# Redesigning a nanobody against a Bartonella cobalamin biosynthesis protein

The target is a cobalamin biosynthesis protein from an unclassified Bartonella.

Target sequence: MMCDIIKKKYCLAVGASSKANNIDAVKELQQALDGLEIQFSFIATLDKFRHSVWLPYLESYFAVPIFLLPISSLQKHQPHIEKPSMKVFQETGYYGIAEALALAAFDGNAKLIVPKTVCCGFTYAIACENF

Starting binder, a nanobody: QVQLQESGGGLVQPGGSLRLSCAASGFTIERAVMGWFRQAPGKEREFVAASYGFIPRTNYADSVKGRFTISTDNAKNTVYLQMNSLNSGDTAVYYCAAQEGRFTEYFEESDVDYWGQGTQVTVSS

Backbone model:
Amino acid sequence: MMCDIIKKKYCLAVGASSKANNIDAVKELQQALDGLEIQFSFIATLDKFRHSVWLPYLESYFAVPIFLLPISSLQKHQPHIEKPSMKVFQETGYYGIAEALALAAFDGNAKLIVPKTVCCGFTYAIACENF
Amino acid sequence: QVQLQESGGGLVQPGGSLRLSCAASGFTIERAVMGWFRQAPGKEREFVAASYGFIPRTNYADSVKGRFTISTDNAKNTVYLQMNSLNSGDTAVYYCAAQEGRFTEYFEESDVDYWGQGTQVTVSS
């Protein structure tokens, strides 16, 4: 791990398409994340996913805080993002925003340790705080 | 049982400093958002400062930026508010506040799960 002490904070940033609205997809994501052997300090996702069916399962499974960010917060770290259309979201999810989401969670004071990864209708990225 | 116990309030001259403390029990502040709100006589309670225990993020109301500093001591499960350059507009009851679970970029009064009893700060000449 690029962050080599266990006291550093790790963020799991998660984006999803509408196809990620079932339990089997969430379980596949959970298994993929377990394989990384990273202890997340919190999960970040978009505020629009506050009521998604998958978020409570990740919350319960990892037992860490959930940080909900508005898409406007991502513009600082990916300034060409304005407002993705629903069609673009359904076809790609927020694939291009997972890294921006992970960095925005630390207000930019972080580095990516796992780049944007697609799994099971989800995208994710992992960032570690800078000192 | 969750409890938030404020201390450190009192009477201070304009330009002076004061440090408030809020000792938490029943949950771990490292996994919560901790903050301070204040209420002046005849006014609505307003946000002052917040510290996110799980990330190095702090937020301040514009009226206190540069004068107030929020900090934590995870070993004592305690959050602090260092208040410098105090003026009469800072006179209020200060409340410790906490939220667990799900968070946004801003710590809003409607999101608070637990409140302290409040401690009075009075700035007078």
């Amino acid at each position: 791990m690029m962050c080599d002490i266990i006291k550093k904070k790790y963020c799991l940033a998660v984006g999803a398409s509408s196809k990620a609205n079932n339990i089997d997809a969430v379980k596949e994501l959970q298994q993929a994340l377990d394989g990384l052997e990273i202890q997340f300090s919190f999960i970040a996702t978009l505020d629009k996913f506050r009521h998604s069916v998958w978020l409570p399962y990740l919350e319960s499974y990892f037992a860490v805080p959930i940080f909900l960010l508005p898409i406007s917060s991502l513009q600082k770290h990916q300034p060409h993002i304005e407002k993705p259309s629903m069609k673009v979201f359904q076809e790609t999810g927020y694939y291009g925003i997972a890294e921006a989401l992970a960095l925005a969670a630390f207000d930019g004071n972080a580095k990516l340790i796992v780049p944007k990864t697609v799994c099971c209708g989800f995208t994710y990225a992992i960032a570690c705080e800078n000192f | 049982q969750v409890q938030l116990q404020e201390s450190g309030g009192g009477l201070v001259q304009p330009g002076g400093s004061l440090r408030l403390s809020c000792a938490a029990s029943g949950f771990t502040i490292e996994r919560a958002v901790m903050g301070w709100f204040r209420q002046a006589p005849g006014k609505e309670r307003e946000f002052v400062a917040a510290s996110y225990g799980f990330i190095p993020r702090t937020n301040y109301a514009d009226s206190v930026k540069g004068r107030f500093t929020i900090s934590t001591d995870n070993a004592k499960n305690t959050v602090y508010l260092q208040m410098n350059s105090l003026n009469s507009g800072d006179t209020a009851v200060y409340y410790c506040a906490a939220q667990e679970g799900r968070f946004t970029e801003y710590f809003e009064e409607s999101d608070v799960d637990y409140w302290g009893q409040g401690t009075q700060v009075t700035v007078s000449s």

Residues are numbered sequentially along each chain. All structures here are computed models, and each effect comes from comparing predicted interfaces, not from measurement.

## F103->K

The F103->K variant looks, by prediction, like a worse binder than the running best, which here is the starting design. F103 sits in the binder's CDR3 and rests against target P65, while its backbone pairs with I66 and L68. K103 keeps that backbone pairing but trades P65 for F67. A likely reason is that a positive charge is poorly suited to such nonpolar neighbours. The starting design stays.

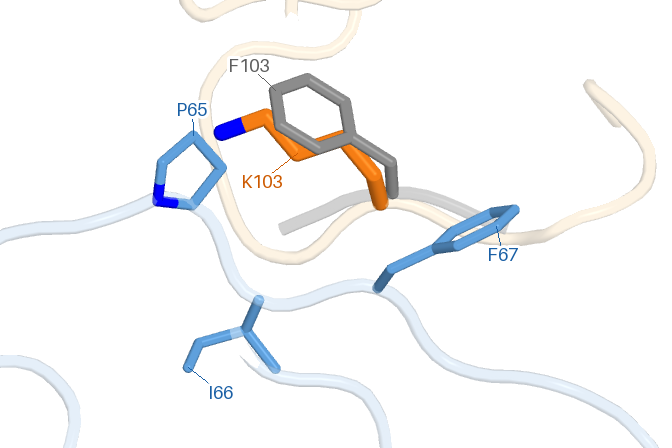
F103->K in close-up, with the old side chain gray, the new one orange and target residues P65, I66 and F67 blue. Dashes in these pictures mark polar contacts in a single prediction; the text counts only contacts that most of the models share.

## R102->F

Variant R102->F: predicted affinity parity with the running best. In CDR3, R102 forms a salt bridge with target E59, hydrogen-bonds to the backbone of R50, and lies along L55, E59 and I66. F102 gives up both polar links but still covers those same three residues. Perhaps nonpolar contact with L55 and I66 makes up for the lost charge pairing. The swap is not carried forward.

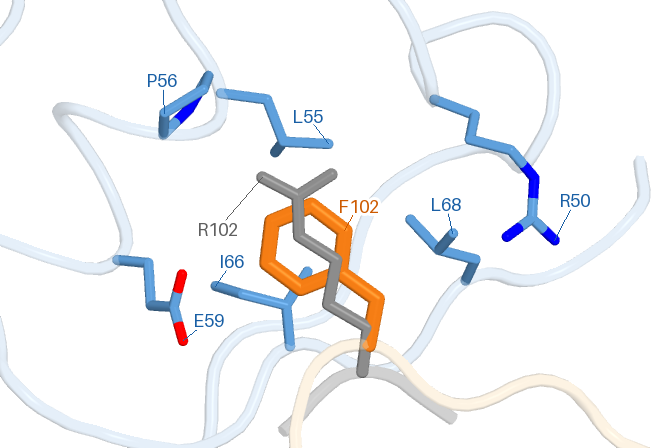
R102->F in close-up, with target residues R50, L55, P56, E59, I66 and L68.

## R102->I with T104->R

In terms of predicted binding, R102->I together with T104->R is neither a gain nor a loss relative to the running best. I102 loses the salt bridge to target E59 and the bond to R50's backbone, and settles against L55, I66 and L68. At the neighbouring CDR3 position, T104 only grazes the target, and so does R104, now near D47. Greasy contact may again offset the lost polar links, but the pair cannot be separated. The running best is unchanged.

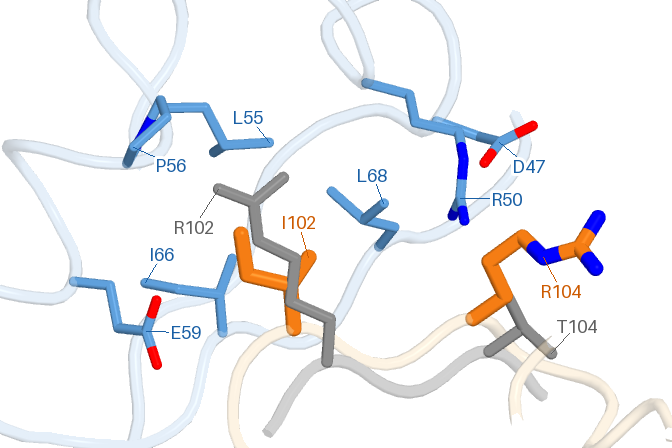
R102->I with T104->R in close-up, with target residues D47, R50, L55, P56, E59, I66 and L68.

## I55->T

The I55->T variant looks like neither a better nor a worse binder than the running best, as modelled. I55, in CDR2, touches target F42, F67 and F106. T55 keeps only F42 of these, but its side chain gains a hydrogen bond to the backbone of A105. That new polar link plausibly compensates for the lost nonpolar contact. I55 remains.

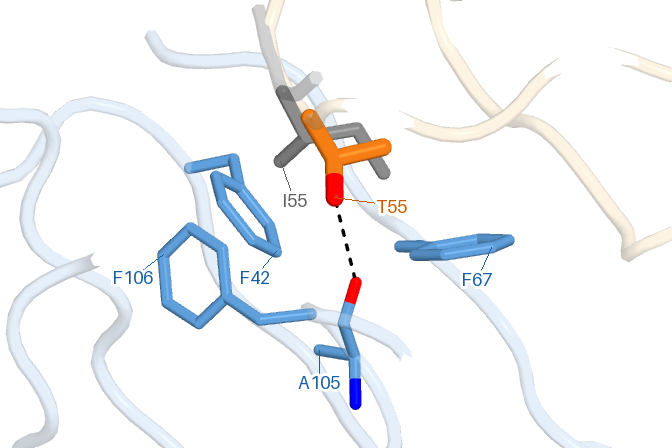
I55->T in close-up, with target residues F42, F67, A105 and F106.

## F103->L

Variant F103->L: predicted affinity gain. L103 keeps the backbone pairing with target I66 and L68, stays against P65 and adds F67. Elsewhere, the binder's F54 lets go of P65 and E105 lets go of L69. A compact, nonpolar side chain seems to suit this spot, consistent with the poor showing of lysine here. L103 is carried forward into the running best.

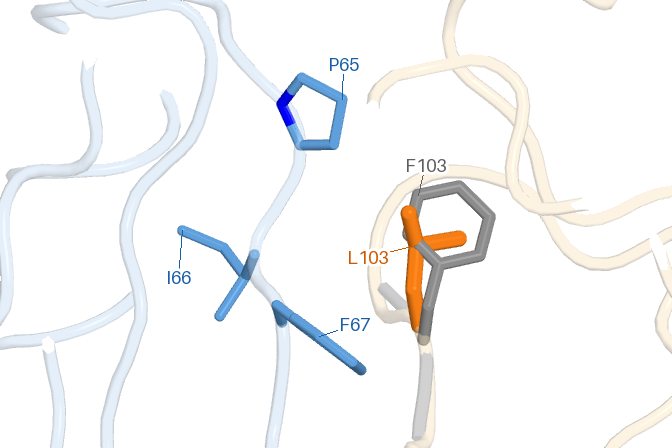
F103->L in close-up, with target residues P65, I66 and F67.

## R57->L

In terms of predicted binding, R57->L is a large step backward from the running best. R57, in CDR2, lies over target F67 and its side chain hydrogen-bonds to the backbone of A104. L57 cannot make that bond and has only a marginal touch on F67. A new backbone hydrogen bond from the binder's G53 to K9 does not rescue it. The lost polar link is the likely cause. R57 stays.

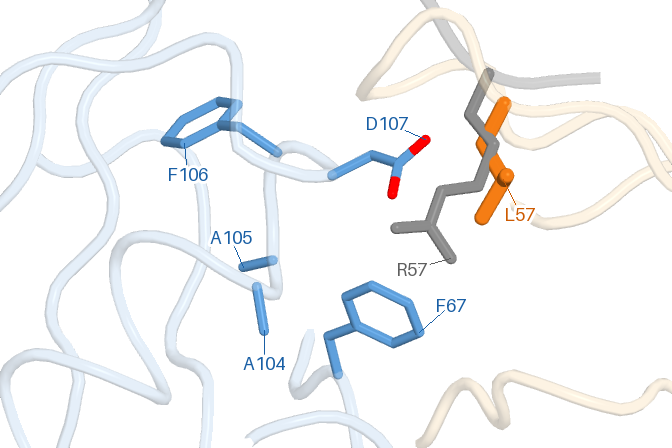
R57->L in close-up, with target residues F67, A104, A105, F106 and D107.

## F54->Y

The F54->Y variant looks like a worse binder than the running best, again by prediction. F54, in CDR2, contacts target F42 and F67, and its backbone hydrogen-bonds to K9. Y54 loses that bond and F67, yet picks up K9, S41 and P65 while holding F42. More neighbours do not mean a better prediction here; the added hydroxyl may sit poorly beside nonpolar F42 and P65. F54 is retained.

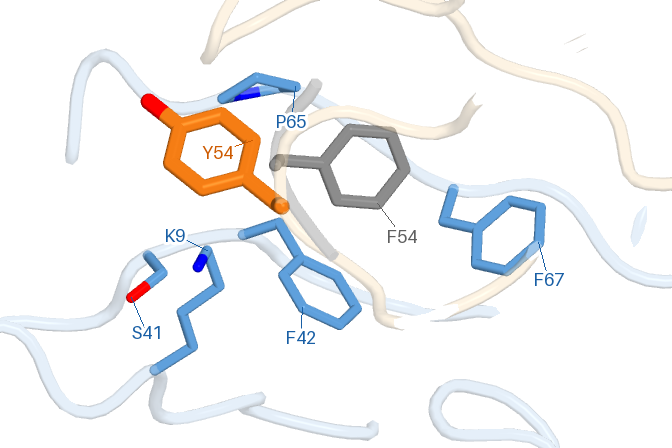
F54->Y in close-up, with target residues K9, S41, F42, P65 and F67.

## F54->I

Variant F54->I: predicted affinity gain. I54 rests on target K9 and P65, giving up F42, F67 and the backbone bond to K9. Nearby, the binder's P56 picks up F106 as I55 releases it. The contacts alone do not explain the improvement, though a smaller, wholly nonpolar side chain may simply fit better. I54 joins L103 in the running best.

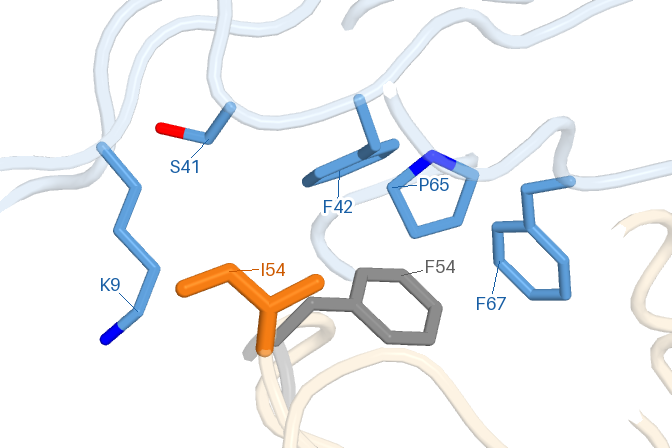
F54->I in close-up, with target residues K9, S41, F42, P65 and F67.

## R57->S

In terms of predicted binding, R57->S is a step backward from the running best. In this background R57 touches target F67 and hydrogen-bonds to the backbone of both A104 and A105. S57 reaches none of them. Some neighbours rearrange, with I54 regaining its backbone bond to K9, but the balance is still negative. Serine is polar but probably too short to replace arginine. R57 stays.

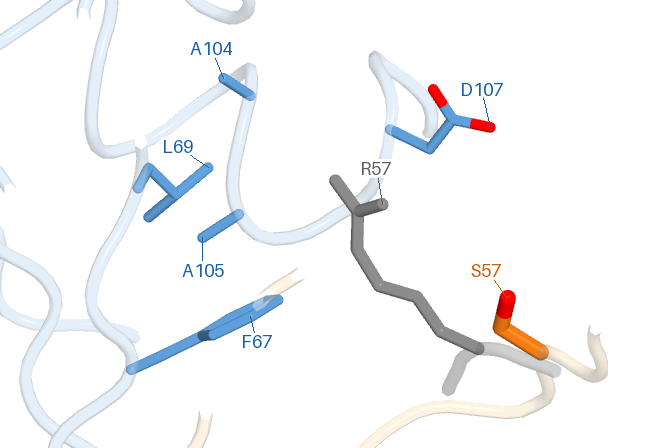
R57->S in close-up, with target residues F67, L69, A104, A105 and D107.

## D111->W

The D111->W variant looks like neither a better nor a worse binder than the running best, on the computed evidence. D111, late in CDR3, has no lasting contact with the target. W111 lies against target R50, and the binder's R102 also gains I66. The added contact brings no predicted benefit, and nothing in the model says why. D111 is kept.

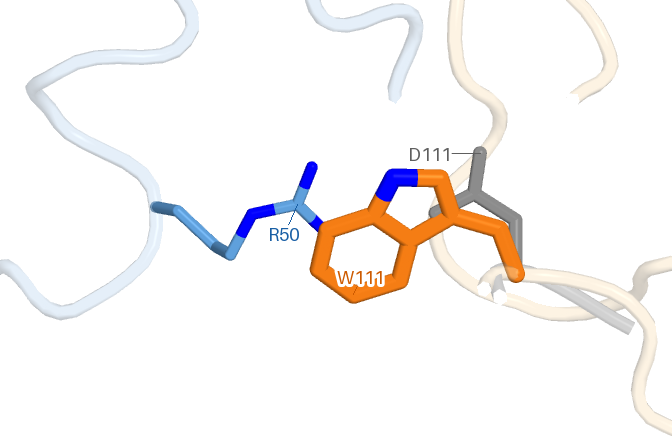
D111->W in close-up, with target residue R50.

## R102->I with Y106->R

Variant R102->I plus Y106->R: predicted affinity gain. As before, I102 exchanges the E59 salt bridge and the bond to R50's backbone for contact with target L55, I66 and L68. Y106, also in CDR3, only skims P70 and S73, and R106 touches nothing consistently. The binder's R31 gains V64, and I54 regains its backbone bond to K9. Nonpolar contact at 102 may help, but the two swaps were not tested apart in this background. Both are carried forward.

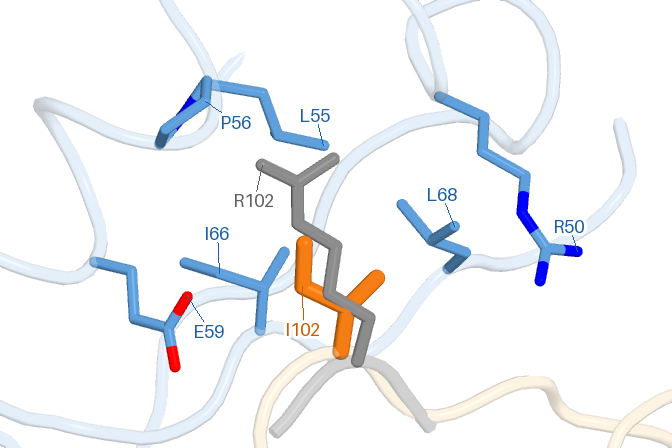
The R102->I swap in close-up, with target residues R50, L55, P56, E59, I66 and L68.

## I54->Y

In terms of predicted binding, I54->Y is a large step backward from the running best. Y54 keeps the backbone bond to target K9 and stays near S41, F42 and P65, losing only its side-chain contact with K9. Around it, R31 drops V64, P56 drops F106 and R57 loses its bond to A105's backbone. As with the earlier tyrosine, a bulkier, polar-tipped ring seems ill-suited here. I54 stays.

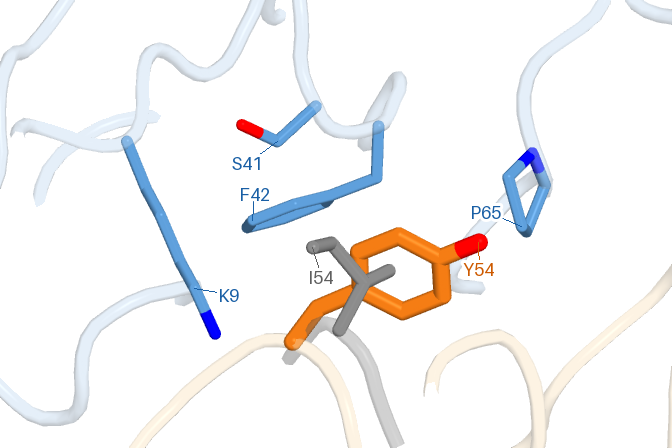
I54->Y in close-up, with target residues K9, S41, F42 and P65.

## R57->Y with T104->D

The R57->Y, T104->D variant looks like a much worse binder than the running best, according to the model. Y57 still covers target F67 but loses the hydrogen bonds to the backbone of A104 and A105. D104 gains a salt bridge with R50, and the whole binder shifts on the target. The missing bonds at 57 fit the pattern of the other swaps there, though this pair cannot apportion blame. Neither is kept.

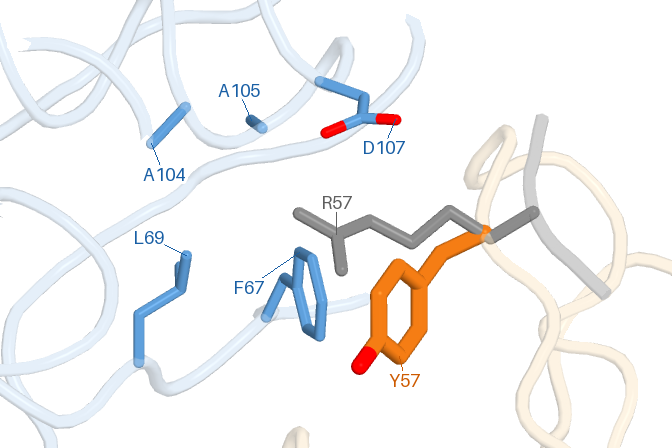
The R57->Y swap in close-up, with target residues F67, L69, A104, A105 and D107.

## Y52->L

Variant Y52->L: predicted affinity loss. Y52, in CDR2, lies against target F67, and L52 does too. Meanwhile R31 loses V64, I54 loses P65 and P56 loses F106, while I102 gains E59. Losing an aromatic partner for F67 may explain part of the drop. Y52 remains.

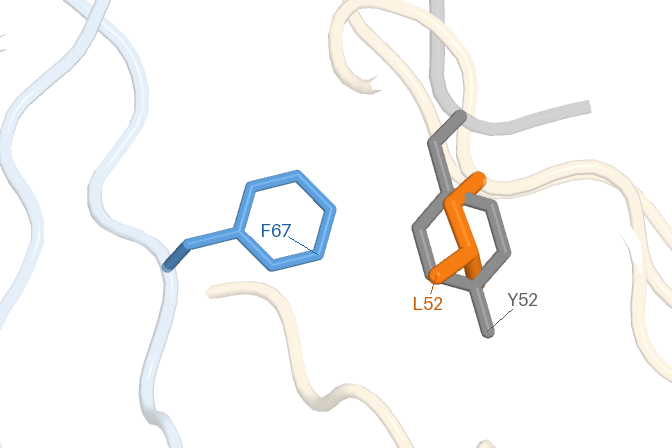
Y52->L in close-up, with target residue F67.

## G101->E

In terms of predicted binding, G101->E is neither a gain nor a loss relative to the running best. G101, in CDR3, pairs with target I66 through its backbone, and E101 preserves this. The new side chain sits near E59, a like charge, and I54 and R57 each lose a hydrogen bond. The preserved backbone pairing may help the design tolerate the change. G101 is kept.

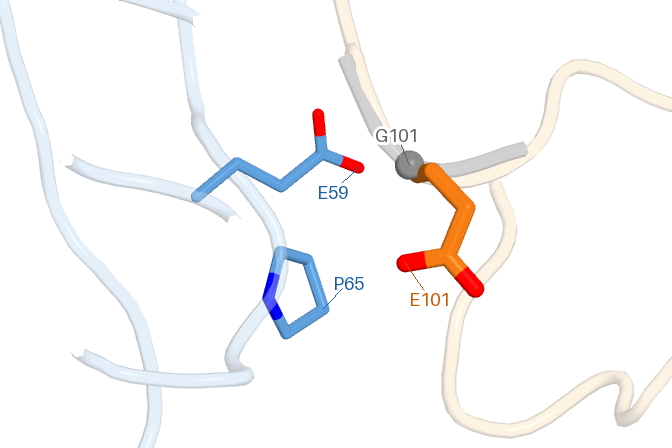
G101->E in close-up, with target residues E59 and P65.

## G101->R

The G101->R variant looks like neither a better nor a worse binder than the running best, as predicted. R101 also preserves the backbone pairing with target I66, and its side chain lies against E59, an opposite charge. I102 gains E59 while I54 loses F42. Since glutamate and arginine both come out level, side-chain charge seems to matter little here. G101 stays.

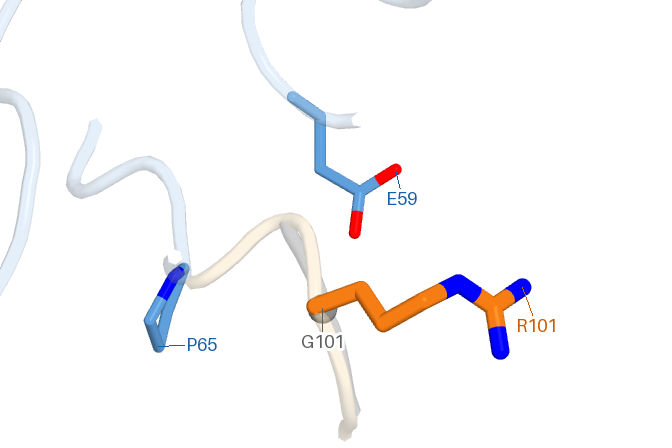
G101->R in close-up, with target residues E59 and P65.

## L103->V with D111->K

Variant L103->V plus D111->K: predicted affinity parity with the running best. V103 keeps the backbone pairing with target I66 and L68 but exchanges P65 for F67. K111 loses D111's faint touch on R50. Small contacts come and go elsewhere, including the loss of R57's bond to A105's backbone. Valine, like leucine, is nonpolar, which may be why little changes, though the pair leaves this unproven. Neither swap is adopted.

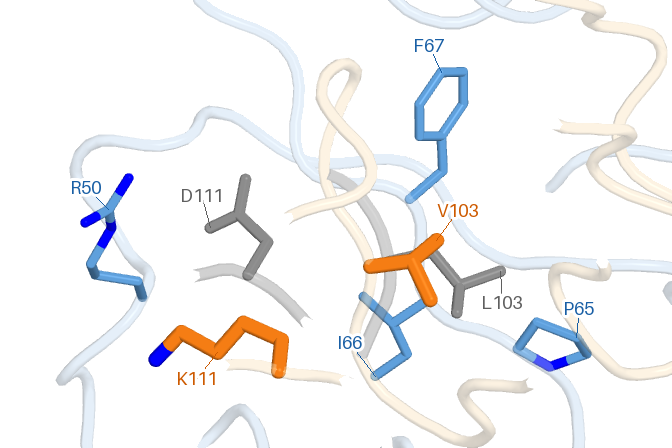
L103->V with D111->K in close-up, with target residues R50, P65, I66 and F67.

## The overall best

The best candidate carries F54->I, R102->I, F103->L and Y106->R, and is predicted to bind far better than the starting design.

Final binder: QVQLQESGGGLVQPGGSLRLSCAASGFTIERAVMGWFRQAPGKEREFVAASYGIIPRTNYADSVKGRFTISTDNAKNTVYLQMNSLNSGDTAVYYCAAQEGILTERFEESDVDYWGQGTQVTVSS

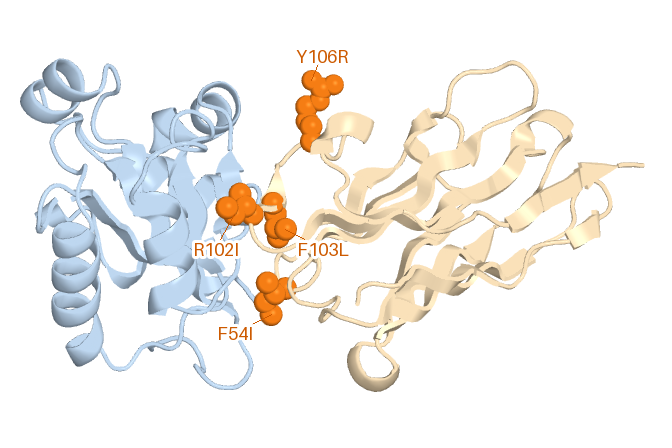
The whole final complex, with the target pale blue, the binder pale orange and the side chains that differ from the start as orange spheres.

## What this target wants from a binder

The predictions favor a largely nonpolar CDR2 and CDR3 surface against target F42, P65, I66, F67 and L68, anchored by a few well-placed hydrogen bonds.

Position 57 is the most demanding. It wants arginine, whose side chain reaches the backbone of A104 and often A105. Leucine and serine both fall short, and tyrosine fails in company with T104->D.

Position 54 favors compact, nonpolar isoleucine over phenylalanine; tyrosine is best avoided, having lost ground in both backgrounds. Position 103 favors leucine, with valine perhaps tolerable, and lysine should be avoided. At position 52, tyrosine is preferred to leucine against F67.

Position 102 does not need its salt bridge: phenylalanine holds level, and isoleucine does so or better, but always alongside a second swap. The benefit of I102 and R106 is therefore shared, not assigned.

Positions 55, 101 and 111 tolerate the changes tried, so they look like poor places to seek large gains. E105 bonds to S73 in the final model, but was never varied, so its importance remains open.